# Editing a minibinder against a Cytophagia thioesterase superfamily protein

The starting design was a 69-residue minibinder that laid two helices across strands, loops and a helical stretch of its target, a thioesterase superfamily protein from Cytophagia. Every structure and binding outcome described here was computed, not measured.

Target sequence: MFKRDPQRSYPTETESRVIIRFQDCDPLQHLNNAKYFDYYFNAREDQVAKLYDFNPGQLFQELKTSWVVYQHQIAYVRPARVSEWVRILSRLIYVNEDTTVTEYIMTDDGKTHLKNVLWVTSKYVSVATGKRIPHDAPVKELLETILVPNLDFLSMNFNERIHEIKQQVVKAYAV

Starting binder sequence: SREEDDRYILEENQRFADFLAKQKRMKPITRAAFRDVVAEFRERMRDSVYRPEAEAVADRMEALLRAIQ

This is the structural model for those sequences.
Amino acid sequence: MFKRDPQRSYPTETESRVIIRFQDCDPLQHLNNAKYFDYYFNAREDQVAKLYDFNPGQLFQELKTSWVVYQHQIAYVRPARVSEWVRILSRLIYVNEDTTVTEYIMTDDGKTHLKNVLWVTSKYVSVATGKRIPHDAPVKELLETILVPNLDFLSMNFNERIHEIKQQVVKAYAV
Amino acid sequence: SREEDDRYILEENQRFADFLAKQKRMKPITRAAFRDVVAEFRERMRDSVYRPEAEAVADRMEALLRAIQ
């Protein structure tokens, strides 16, 4: 299970570069709206394993717990196309006793255009009972380590956040 | 690198060609969209070190698209 090294700096944002597979596209050759979740979840799982030596299987094996998706909000801003290289960024934006919210962002390869934003709300549960429970101490340590700083999720509106991300993407690559 | 990116694009279009080889019927709108994909693939790979391989895959995809009912 995760144990923080006090002498180490841990990133709070993940980034992956992936190619859009033909098999995942609709007849117009855009990434199928439902397939964004697979791309996002696979990308974050791989990066979290690399960066923190953590994967969800450890929760089940060691603690008999899991995060269960409760709800999500997704915005389709620009389509991703077949065989396009895209960037996926993700970050933990909220934690409380039993809840996490993760933000996923998809951009073009050059990070000049926003394609998609996803918020996933998950609840921490005991596998044996199916009941929500407080995060176990080692899980809480991970979440506190990787939570993005200086972001007030409870005052945020999803649509306003999309606008902010668009501005950040344009600003970062405007010349 | 451009060479690495192009290798992945080539491999993905090889998988697309293999998918086409298994199709027996195709709607006209889907065929048109797939022809556009093949044209974009040729253009993307025009200046690639993998151009000869890409042209062969594109030729195969076009032949398959013509043959599918």

On the binder's first helix, D5, Y8 and I9 gathered around target W85, E12 paired with target R21, and F16 and F19 rested against target F22. On its second helix, F34 and V37 met target Q29, V37 also reached target V82, and E40 paired with target R81.

Each mutant was built from the best design so far, called the reference, and compared with it. All edits were to the binder.

## 1. Y8L

Binder Y8 lay against target W85. With Y8L applied, predicted binding was reduced. The mutant could not be placed reliably on the target; leucine may have been a poor substitute for a broad aromatic ring beside tryptophan.

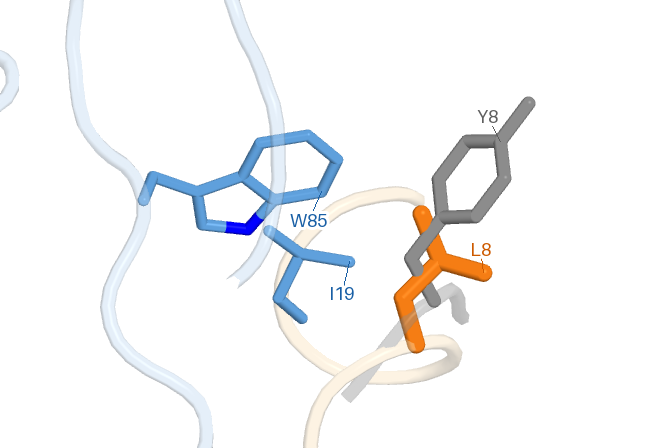
Y8L near target I19 and W85, with the old side chain in gray, the new one in orange and target residues in blue. These views use one predicted model apiece and draw its polar contacts as dashes; the text follows the consensus of the predictions, so the two can differ.

## 2. F19Q

Binder F19 touched target F22. The F19Q variant was predicted to lose affinity. No dependable binding geometry emerged, and a polar amide probably suited the target's phenyl ring less well than another phenylalanine had.

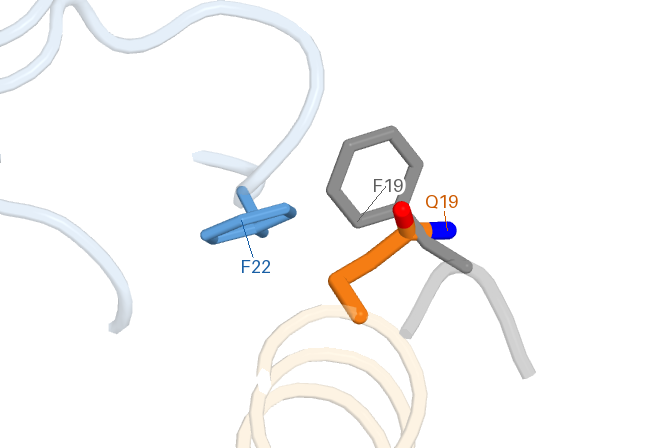
F19Q beside target F22.

## 3. I9K/F16K

Binder I9 contacted target W85, and binder F16 contacted target F22. After I9K/F16K, the reference was still expected to be the better binder. The mutant's placement was uncertain. Charges at two hydrophobic contacts were plausibly costly, though neither edit could be blamed alone.

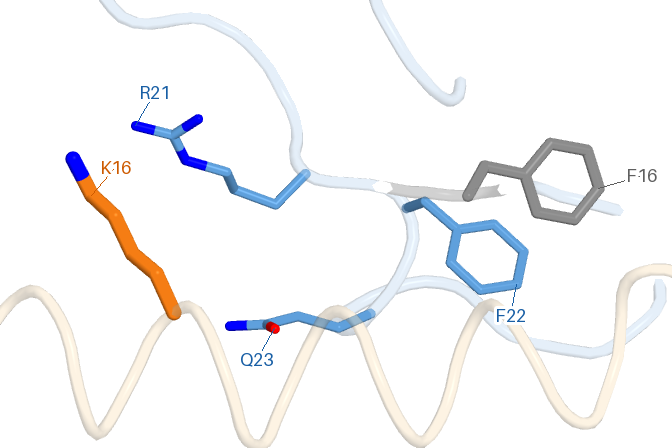
F16K laid onto the reference pose, with target R21, F22 and Q23.

## 4. E40Q/R44D

Binder E40 formed a salt bridge with target R81, while binder R44 had no steady partner on the target. In the model, E40Q/R44D appeared to leave the design better at binding, and both edits were carried forward.

Q40 now rested against R81, and D44 took over the salt bridge one helical turn along. Swapping a positive charge for a negative one near that arginine likely helped, but the two edits were not tested separately.

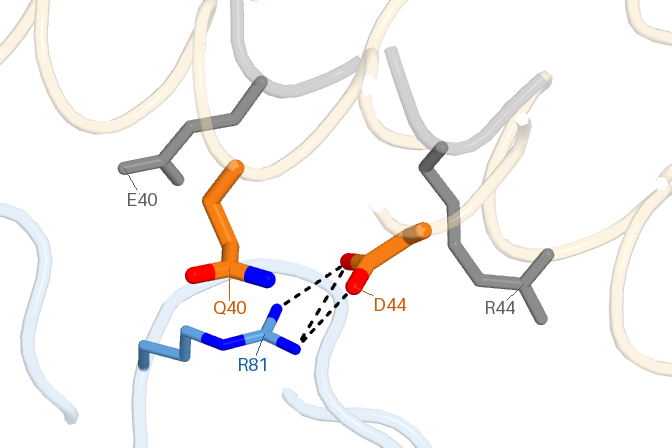
E40Q and R44D around target R81.

## 5. Y8I/E12M

Binder Y8 touched target W85. Binder E12 contacted target R21 and S83, forming a salt bridge with the former, and hydrogen-bonded to the backbone of target F22. When evaluated, Y8I/E12M was predicted to bind far more weakly than the reference.

No trustworthy complex resulted. The mutant had given up both an aromatic ring and a carboxylate, and either loss could have mattered.

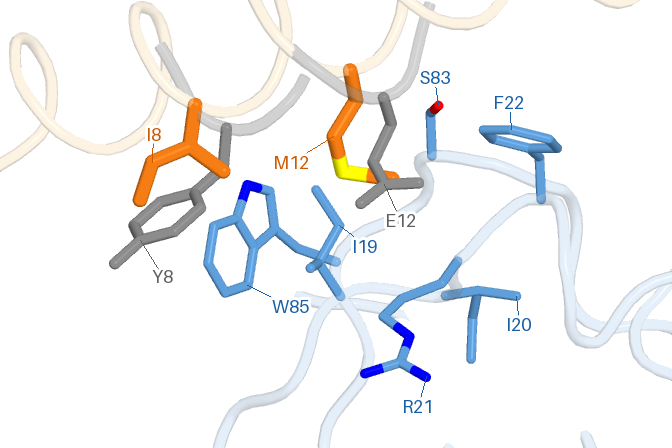
Y8I and E12M among target I19, I20, R21, F22, S83 and W85.

## 6. I9M

Binder I9 sat against target W85. Predicted affinity for the I9M variant went down sharply, and its contacts could not be established. Since methionine is also hydrophobic, isoleucine's compact, branched shape may have been what fitted here.

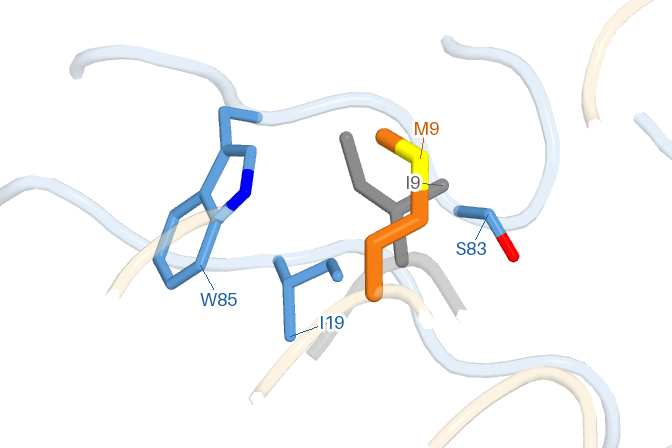
I9M near target I19, S83 and W85.

## 7. D5V

Binder D5 made a salt bridge with target R17 and met target W85 through packing and a backbone hydrogen bond, although it lay near the like charge of target D109. With D5V applied, modelled binding was greatly reduced.

The binder found no convincing position. Losing the pairing with R17 presumably outweighed any relief from repulsion by D109.

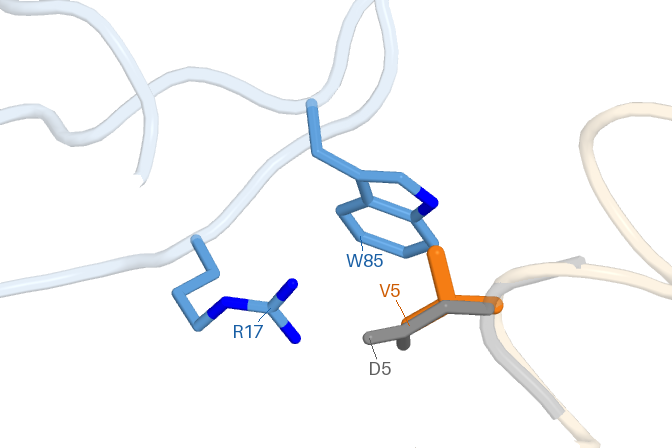
D5V laid onto the reference pose, with target R17 and W85.

## 8. F19W

Binder F19 leaned on target F22. The F19W variant was predicted to lose much of its affinity, and its orientation on the target was unresolved. Together with F19Q, this suggested a need for a nonpolar side chain of about phenylalanine's size, with tryptophan perhaps too bulky.

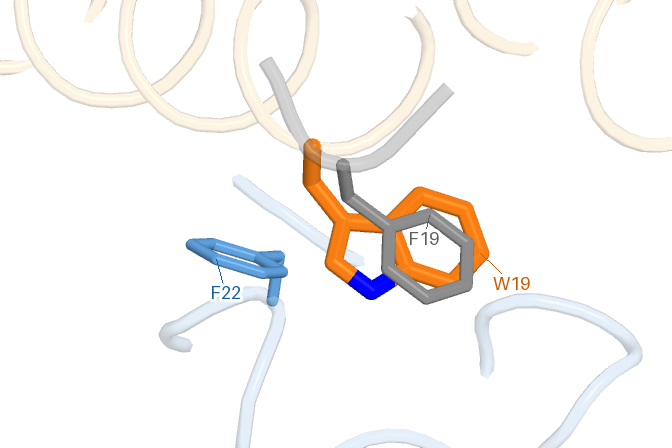
F19W beside target F22.

## 9. D5T/R15G

Binder D5 engaged target R17 and W85, while binder R15 sat near another positive charge, target R21. Against D5T/R15G, the reference was expected to be by far the better binder.

The modelled complex was too uncertain to interpret. Threonine cannot form a salt bridge and glycine tends to destabilize helices, so either edit might have done harm.

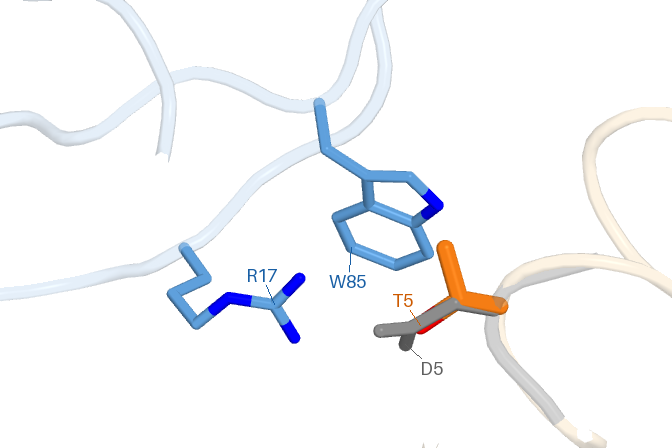
D5T laid onto the reference pose, with target R17 and W85.

## 10. R15K

Binder R15 still lay close to the like charge of target R21. In the model, R15K appeared to leave the design far better at binding, and this mutant became the reference.

K15 settled against target F22, and binder F34 gained contact with target P27. Binder D5 was no longer close to target D109, but binder E12 lost its salt bridge with R21, and binder A33 its contact with target L28. Lysine kept the positive charge, so the benefit probably came from a slimmer side chain that could reach F22 while avoiding R21.

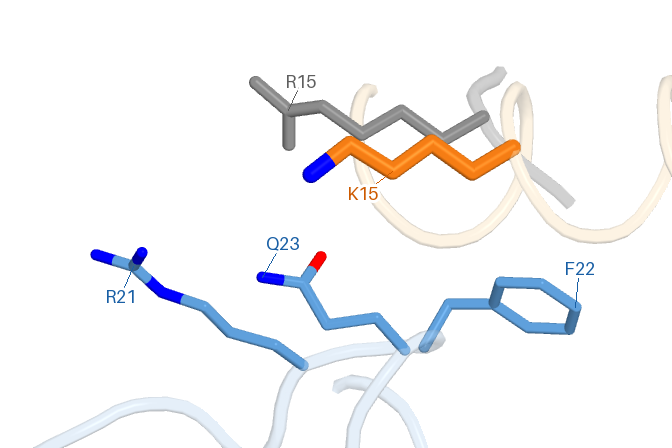
R15K near target R21, F22 and Q23.

## 11. E12V

Binder E12 still touched target R21 and S83 and hydrogen-bonded to the backbone of target F22. On evaluation, E12V was computed to bind far more weakly than the reference.

V12 contacted target I19 and S83. Elsewhere the binder gained contacts with target L28 and V82, but its N13, K15 and F34 lost their links to target S83, F22 and P27, respectively. Valine, like the methionine tried earlier, could not replace glutamate's hydrogen bond to the backbone, a likely cost even with the salt bridge already gone.

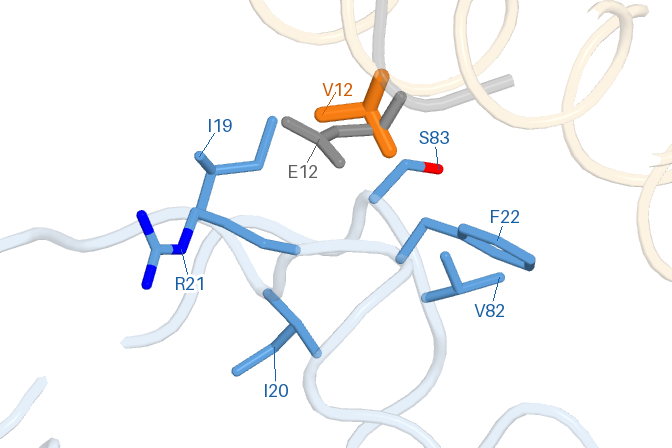
E12V among target I19, I20, R21, F22, V82 and S83.

## 12. F16T

Binder F16 rested against target F22 and Q29. Predicted affinity for the F16T variant fell steeply, and no reliable arrangement was found. Small, polar threonine probably offered too little hydrophobic surface to cover this patch.

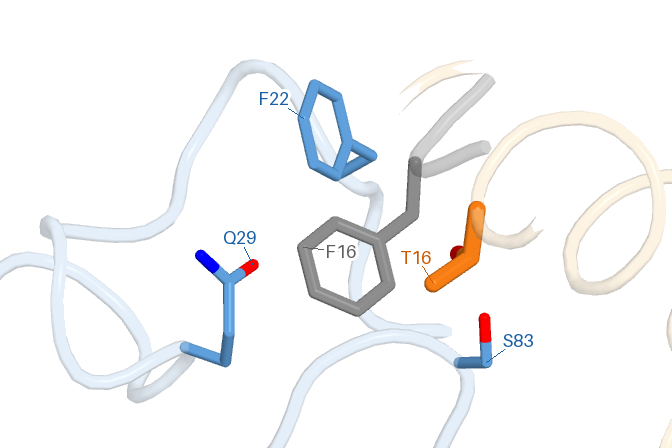
F16T near target F22, Q29 and S83.

## 13. N13A/D44H

Binder N13 hydrogen-bonded to target S83, and binder D44 formed a salt bridge with target R81. With N13A/D44H applied, computed binding was greatly reduced.

The new contacts remained unclear. Alanine lacks a hydrogen-bonding side chain and histidine lacks a negative charge, but their shares of the loss could not be separated.

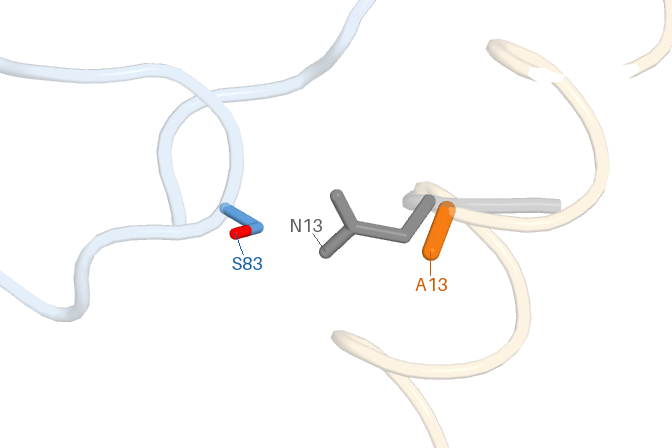
N13A laid onto the reference pose, with target S83.

## 14. D5Q

Binder D5 held its salt bridge with target R17 and its contacts with target W85. The D5Q variant was predicted to lose affinity.

Q5 preserved the packing and backbone hydrogen bond with W85, but offered R17 only a hydrogen bond. The negative charge itself therefore seemed to matter.

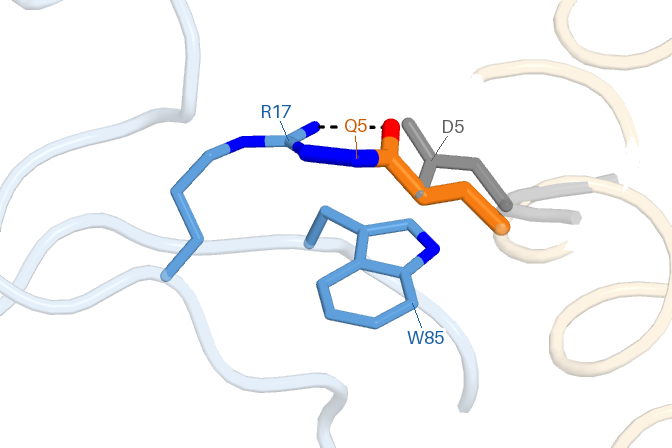
D5Q beside target R17 and W85.

## 15. D5V

Binder D5, still engaging target R17 and W85, was again replaced by valine, this time with K15 present. The reference was expected to remain much the better binder.

Again the mutant had no well-defined placement. Valine could offer R17 neither a charge nor a hydrogen bond, which may explain why it fared worse than glutamine.

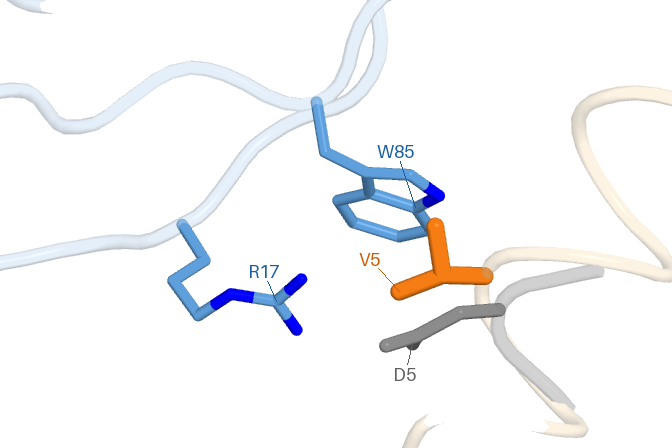
D5V overlaid on the reference pose, beside target R17 and W85.

## 16. F16I

Binder F16 contacted target F22 and Q29. In the model, F16I appeared to leave the design far better at binding, and the edit was kept.

I16 touched target F22 and V82. Binder I29 and A33 gained contact with target L28, while binder K15 left F22, binder F34 left target P27, and binder D5 again neared target D109. Isoleucine is branched like threonine but larger and nonpolar, so it may have maintained hydrophobic cover while letting the helices sit better than the phenylalanine ring had allowed.

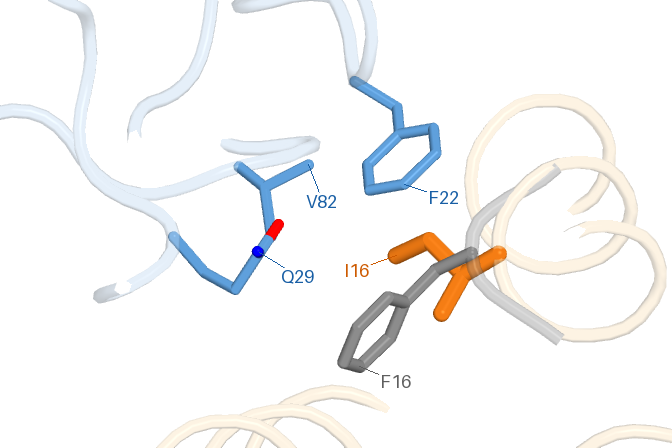
F16I near target F22, Q29 and V82.

## What this target wants from a binder

The best design overall carried R15K/F16I/E40Q/R44D. It had a confidently modelled interface and was predicted to bind far better than the start.

Final binder sequence: SREEDDRYILEENQKIADFLAKQKRMKPITRAAFRDVVAQFREDMRDSVYRPEAEAVADRMEALLRAIQ

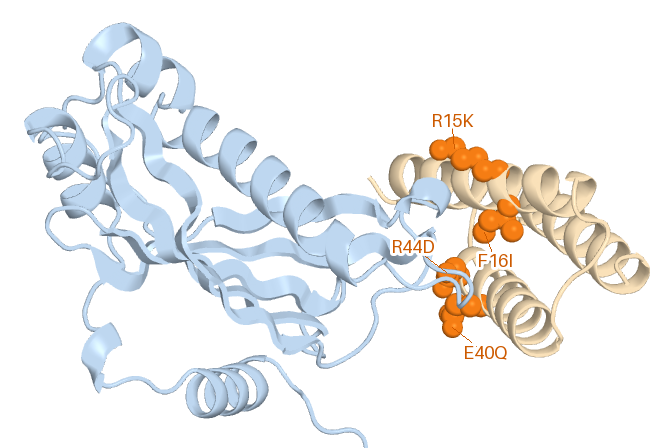
The whole final complex, with the target in pale blue, the binder in pale orange and side chains that differ from the start as orange spheres.

The predictions favored two hydrophobic groups on the binder's first helix: aromatic Y8 and branched I9 against target W85, and I16 and F19 against target F22. Shape seemed important too, since leucine at 8, methionine at 9 and tryptophan at 19 all lowered predicted binding.

Around those groups, the predictions favored aspartate at binder position 5 for target R17, glutamate at 12 for the backbone of target F22, and lysine over arginine at 15. Binder N13 facing target S83, and binder Q40 and D44 facing target R81, were also favored, though only on the evidence of paired edits. The models argued against removing the acids at 5 and 12, and against polar side chains at 16 and 19.